# Substitutions in a minibinder against a helix-turn-helix XRE domain protein

The binder covered a largely helical surface on a helix-turn-helix XRE domain protein from Desulfuromonadales. Leucine, methionine, valine, proline and phenylalanine side chains gave this surface a hydrophobic component, while lysines and arginines supplied positive charge. All structures and binding outcomes described here were computed, and none was measured.

Target sequence: MKRPDAKEMKRLRQEFFNDIEEGRITLAEATRRMRKILGMNRREYAEKVLKIGFETLQAVETGKGNPTLKTLKIIGAPFGLEVGFVRKKGE

Starting minibinder, 88 residues: SESDLKGLAEKLEAGAGNPDAMKDALAEIREEAGEDVYRRMAEYAAVLESGDDGAIDEKAKEIEKFVDEYDERERRRRRRSGIHRRRR

The two are predicted to dock like this:
Amino acid sequence: MKRPDAKEMKRLRQEFFNDIEEGRITLAEATRRMRKILGMNRREYAEKVLKIGFETLQAVETGKGNPTLKTLKIIGAPFGLEVGFVRKKGE
Amino acid sequence: SESDLKGLAEKLEAGAGNPDAMKDALAEIREEAGEDVYRRMAEYAAVLESGDDGAIDEKAKEIEKFVDEYDERERRRRRRSGIHRRRR
């Protein structure tokens, strides 16, 4: 997978963090986006960056798993993200 | 557990703009790959934080080559020493 250059990575990161703040992105989508910002395939990212099983990452990215809190913390840590609650919109 | 330097360099890049994430990545690099590699990656971190796209792109190419060579040497060292690790 081709790595973004500095300008493209900056754009992708800003768009990603905006989506996070706006609450418009699912856990599955966020996980996939973080990997793509670095230009890495799923196996490479799971094994070299996150140090979790390929199947563990795949389950989170497809929305089919039941990830542990530890797994979620591992996924968010490289990008400085933490696990927490958000308020539902339309209060 | 022992990490591929490529993965650690990617963690450093992911942490750009977040001082705690960058510090954590650098600390892991120092622990896994030693002081000389750490110094090299700290220089890269400073360039990443500069916001200078041209400098970042130039440095990233140097680091990619360095990382690839480092990881290749580490794979050869492990084979020559007879140390066998279970694959993940």

The binder's first helix made most of the contacts. Its Glu10 lay against target Met40 and Val49, its Ala14 nestled against Leu38, Pro78 and Phe79, and its Asp4 and Glu13 formed salt bridges with Lys48 and Arg3, respectively. From the binder's fourth helix, Asp53, Ile56 and Asp57 gathered around target Ala6. Each mutant was made from, and compared with, the best design so far, called the reference.

## G15A

G15A was flagged for a large loss of predicted affinity. Binder Gly15 ended the first helix and shared a backbone hydrogen bond with target Pro78, whereas the mutant had no reliable pose. Glycine at a helix end often adopts backbone angles unfavorable to alanine, which may explain the sensitivity.

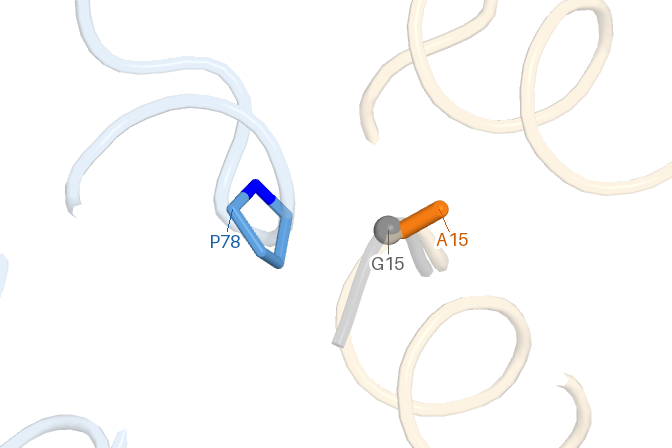
G15A overlaid on the reference pose, with the old residue in gray, the new one in orange and target Pro78 in blue. Only one of the repeated predictions is pictured each time, with dashes for its possible hydrogen bonds; some don't hold up in repeat predictions, and the text doesn't count them.

## I56W

When the binder took on I56W, its predicted engagement with the target was severely impaired. Binder Ile56 had rested against target Ala6, and the mutant could not be placed with confidence. The bulky indole ring may not have fitted where these helices met.

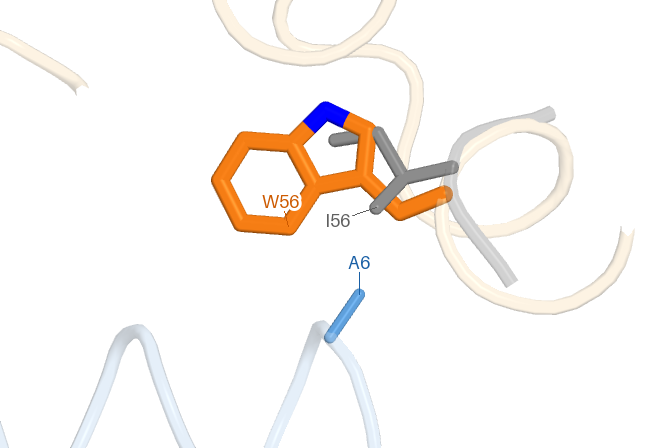
I56W overlaid on the reference pose, beside target Ala6.

## E13R and N18I

Predicted affinity after E13R and N18I stood far below that of the reference. Binder Glu13 had paired with target Arg3, and Asn18, in a binder loop, had grazed target Gly80. Arginine facing arginine could account for the lack of a dependable pose, but the substitutions were not tested separately.

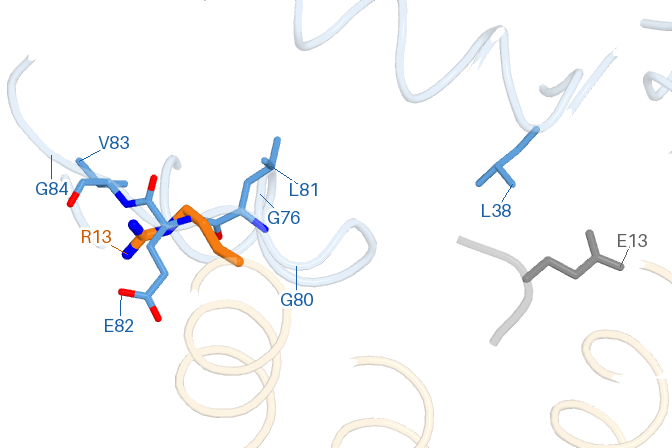
E13R overlaid on the reference pose, with target Leu38, Gly76 and Gly80 through Gly84.

## S3Q

For the S3Q mutant, modelled binding showed a large loss relative to the reference. Binder Ser3 had only brushed target Lys51, and the mutant's placement was uncertain. So marginal a contact did not explain the result.

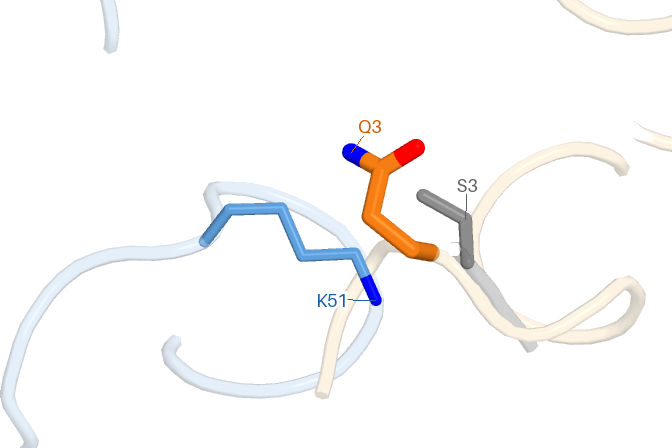
S3Q overlaid on the reference pose, beside target Lys51.

## D53A

D53A was predicted to make the design bind much worse. Binder Asp53 had touched target Ala6 and formed a salt bridge with Lys10. Alanine cannot supply that charge pairing, a plausible reason why no convincing complex emerged.

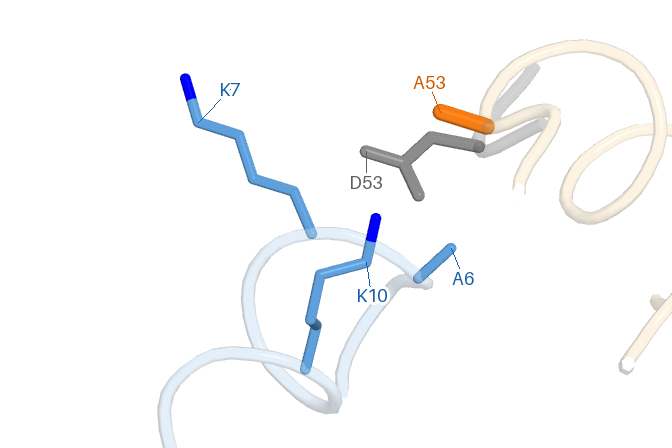
D53A overlaid on the reference pose, with target Ala6, Lys7 and Lys10.

## A16V and D53N

The binder bearing A16V and D53N was expected to engage the target far less tightly than the reference. The backbone of binder Ala16 had hydrogen-bonded to target Arg13, and branched valine may have disturbed that loop. Asparagine kept the shape of Asp53 but removed the charge facing target Lys10. Either change could have left the pose unresolved.

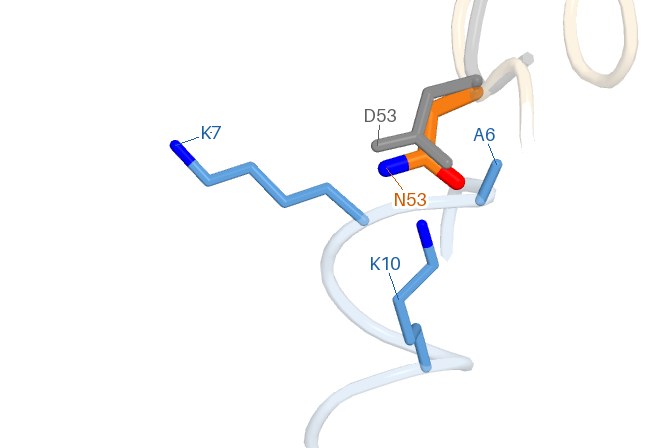
D53N overlaid on the reference pose, with target Ala6, Lys7 and Lys10.

## A14Q

A14Q was flagged for a steep fall in computed affinity. Binder Ala14 had set its methyl group against target Leu38, Pro78 and Phe79 while its backbone hydrogen-bonded to Arg13. The mutant gave no trustworthy pose, and glutamine was probably too long and polar for this hydrophobic niche.

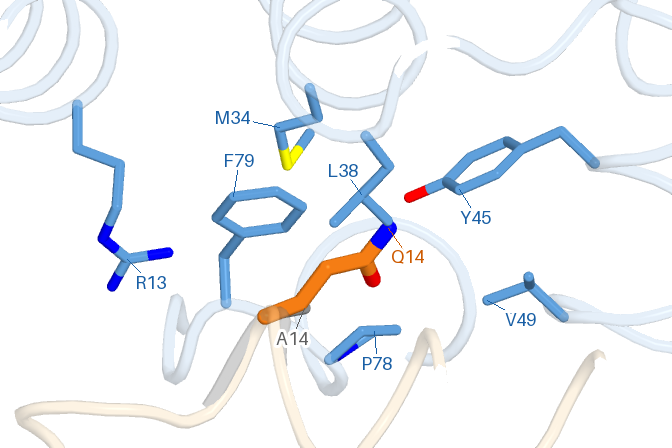
A14Q overlaid on the reference pose, among target residues including Arg13, Leu38, Pro78 and Phe79.

## N18D

With N18D, the binder's modelled engagement was greatly impaired. Binder Asn18 had made only glancing contact with target Gly80, and no clear binding mode remained. A negative charge might be unwelcome near backbone carbonyls, although the contacts established no cause.

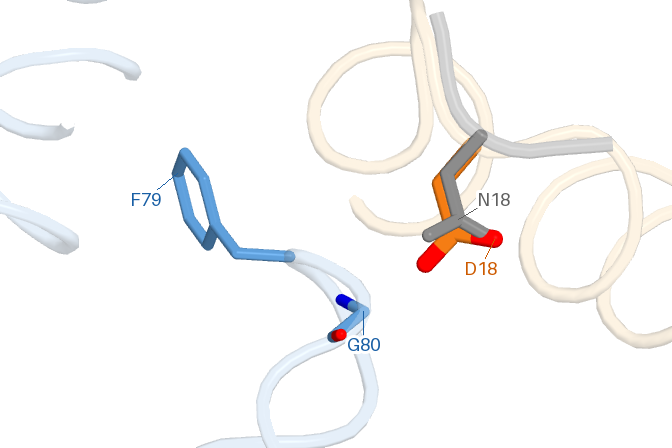
N18D overlaid on the reference pose, beside target Phe79 and Gly80.

## E13Q

Computed affinity after E13Q fell well below that of the reference. Glutamine preserved the length of binder Glu13 but could not form its salt bridge with target Arg3, and the mutant lacked a reliable pose. This single substitution suggested that the charge itself mattered.

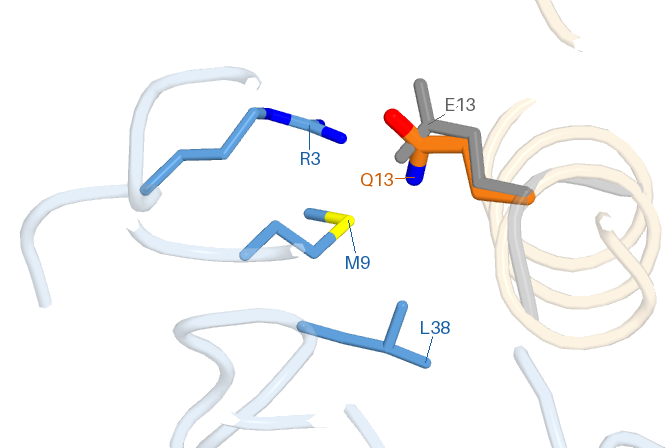
E13Q overlaid on the reference pose, with target Arg3, Met9 and Leu38.

## S3K

Binding of the S3K mutant was modelled, and the result was a large loss. Lysine replaced the binder serine near target Lys51, and the pose became uncertain. Charge repulsion could not explain the similar result with neutral glutamine, so the cause remained unclear.

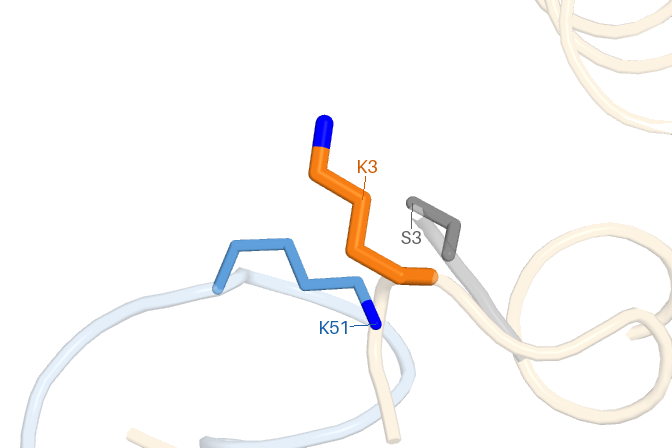
S3K overlaid on the reference pose, beside target Lys51.

## D57W

D57W made predicted binding much worse. Binder Asp57 had leaned on target Ala6 and hydrogen-bonded to its backbone, despite lying near the like-charged target Asp5. Tryptophan yielded no credible pose, suggesting that the small hydrogen-bond acceptor was worth more than relief from repulsion.

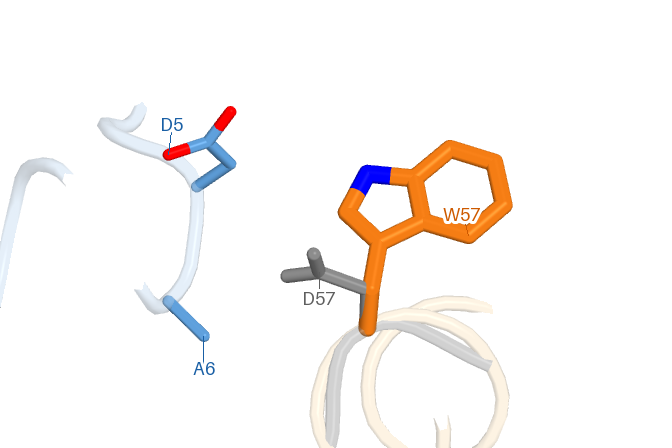
D57W overlaid on the reference pose, with target Asp5 and Ala6.

## D53V

The binder bearing D53V was predicted to hold the target far less tightly than the reference. Like alanine and asparagine before it, valine removed the charge that paired with target Lys10, and the complex was again poorly defined. Together these mutants pointed to a need for a carboxylate at binder position 53. The starting design remained the reference.

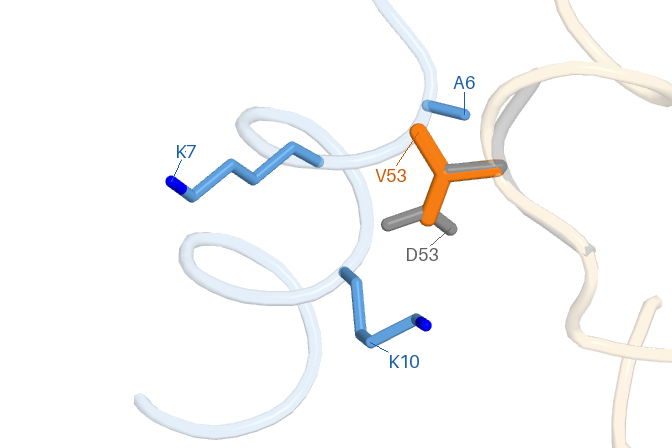
D53V overlaid on the reference pose, with target Ala6, Lys7 and Lys10.

## G51D and R78A

G51D with R78A was flagged for a gain in predicted affinity. Binder loop residue 51 only skimmed target Lys10 before and after, and binder residue 78, in the fourth helix, had no steady target contact in either form. However, binder Ser50 gained a backbone hydrogen bond to Lys10.

Aspartate may have settled the loop, and both substitutions made the binder more negative, which could suit a surface rich in basic residues. Neither could be credited alone, and both were carried into the new reference.

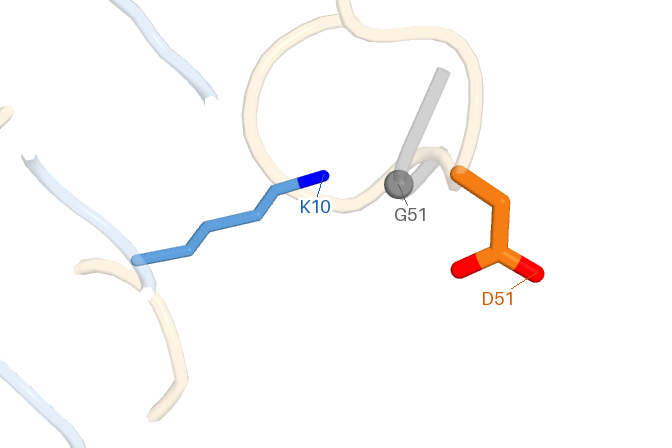
G51D beside target Lys10.

## K6F

When the binder took on K6F, its predicted engagement was greatly enhanced. In the reference, Lys6 of the binder's first helix lay against target Lys48. Phe6 kept that contact and also packed against target Met40 and Glu44.

An aromatic ring can cover methionine and the hydrocarbon stems of charged side chains. This broader packing, perhaps helped by removing a positive charge beside Lys48, probably accounted for the gain. The mutant became the reference.

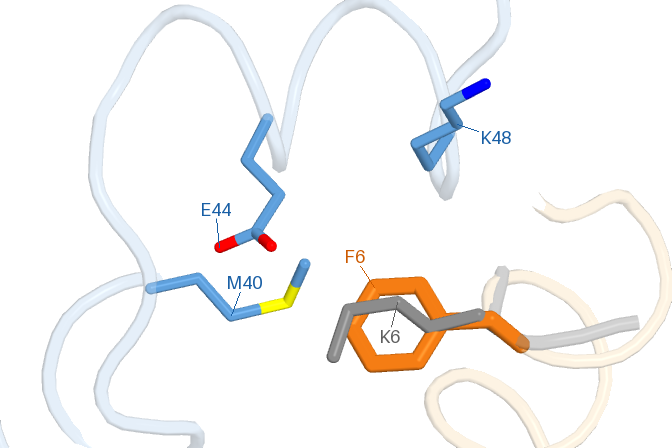
K6F with target Met40, Glu44 and Lys48.

## A21S and I56L

Predicted affinity after A21S and I56L stood below that of the reference. Ala21, in the binder's second helix, had lightly touched target Ala77 through Gly80, and serine formed a hydrogen bond to the Gly80 backbone. Binder Leu56 still met target Ala6, against which binder Asp57 gained packing, but binder Glu13 lost a backbone hydrogen bond to target Arg13.

The new contacts may thus have come at the cost of the first helix's fit. Responsibility could not be divided between the substitutions, and neither was kept.

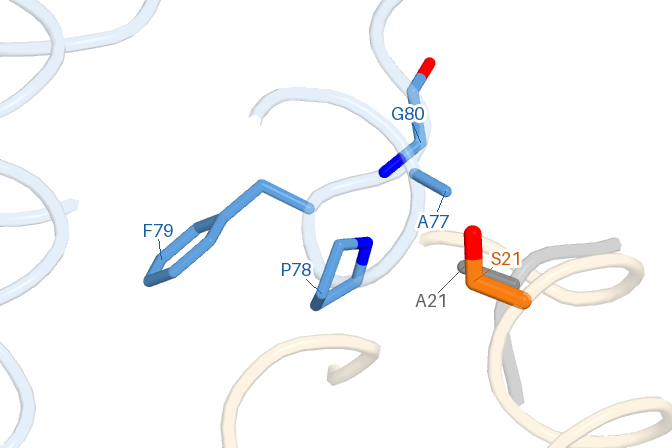
A21S with target Ala77, Pro78, Phe79 and Gly80.

## E10M

For the E10M mutant, modelled binding showed a gain over the reference. Binder Glu10 had packed against target Met40 and Val49 and, in this reference, formed a salt bridge with Arg3. Methionine gave up the salt bridge and kept the packing.

A flexible nonpolar side chain probably suited those hydrophobic neighbors better than a carboxylate, which is costly to shield from water. Binder Glu13 also remained available to pair with Arg3. E10M was carried forward.

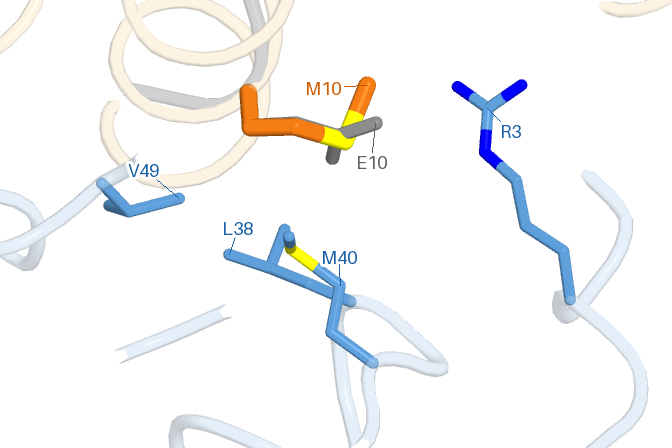
E10M with target Arg3, Leu38, Met40 and Val49.

## S3Y and F6K

S3Y with F6K left predicted binding about the same. Restoring binder Lys6 reduced the packing against target Met40, Glu44 and Lys48 to faint contact. Binder residue 3 shifted its light touch from target Lys48 to Lys51, and binder Glu2 gained a backbone hydrogen bond to Lys51.

That bond may have offset the loss of the phenyl ring, or Phe6 may have mattered less once Met10 was present. The pair could not distinguish these explanations, and the reference was retained.

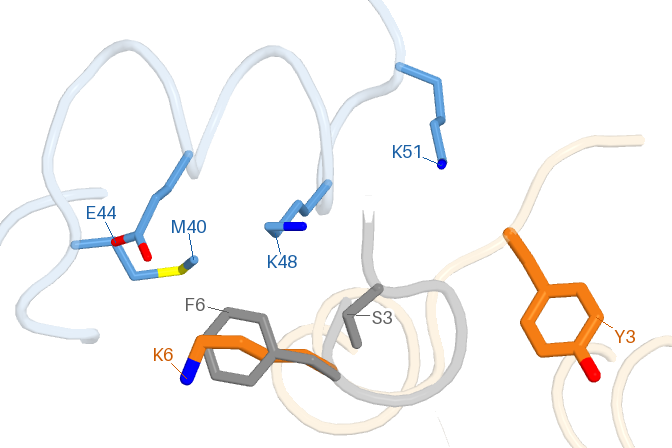
F6K and S3Y with target Met40, Glu44, Lys48 and Lys51.

## D57W in the later reference

The binder bearing D57W was expected to engage the target less tightly than the reference. This time the complex could be interpreted: binder Trp57 made no steady target contact, whereas Asp57 had hydrogen-bonded to the backbone of target Ala6. Losing that bond again appeared to outweigh any relief near target Asp5, and the substitution was not kept.

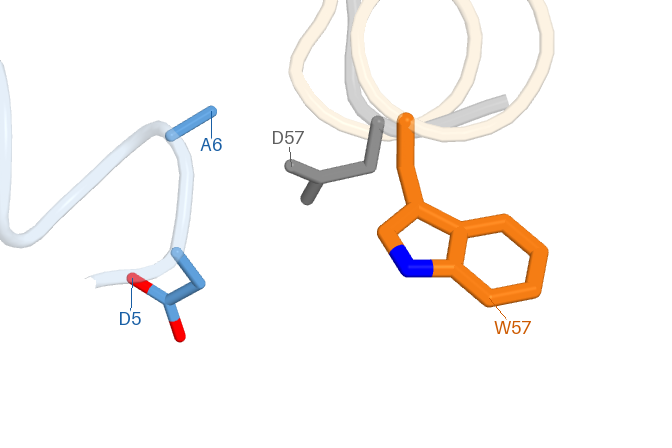
D57W with target Asp5 and Ala6.

## The final design and the target's preferences

The best design overall was the E10M mutant, which also carried K6F, G51D and R78A. Its interface was modelled with confidence, and its predicted binding was far better than that of the starting design.

Final sequence: SESDLFGLAMKLEAGAGNPDAMKDALAEIREEAGEDVYRRMAEYAAVLESDDDGAIDEKAKEIEKFVDEYDERERRRARRSGIHRRRR

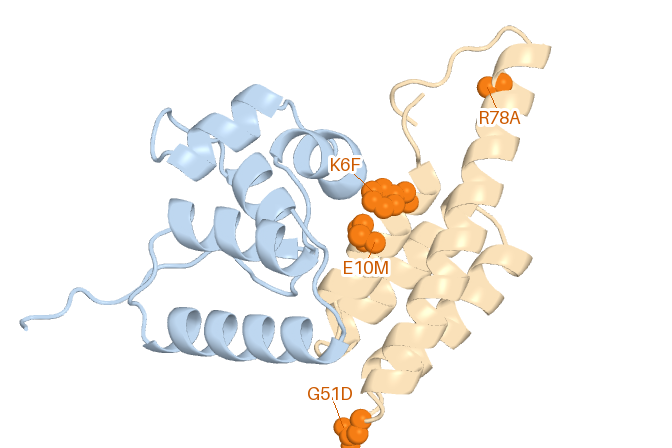
The final complex, with the target in pale blue, the binder in pale orange and the side chains that differ from the start as orange spheres.

The predictions favored a first helix that presented nonpolar side chains to the target's hydrophobic patch: methionine at binder position 10 against Met40 and Val49, and a small alanine at 14 against Leu38, Pro78 and Phe79. Phenylalanine at 6 extended this packing, although lysine there did about as well when accompanied by Tyr3 and Met10. Glycine was preferred at 15, where the binder's backbone from Ala14 to Ala16 hydrogen-bonded to target Arg13 and Pro78.

Around this patch, the predictions favored acidic binder residues with specific target partners: Glu13 for Arg3, Asp53 for Lys10 and Asp57 for the Ala6 backbone, with Ile56 packed alongside. Asp51 and Ala78 were supported only as a pair. The predictions disfavored removing the charge at binder positions 13 or 53, enlarging 14 or 15, and placing tryptophan at 56 or 57. They also disfavored glutamine or lysine at 3 and aspartate at 18, so even lightly contacting positions could not be assumed free to change.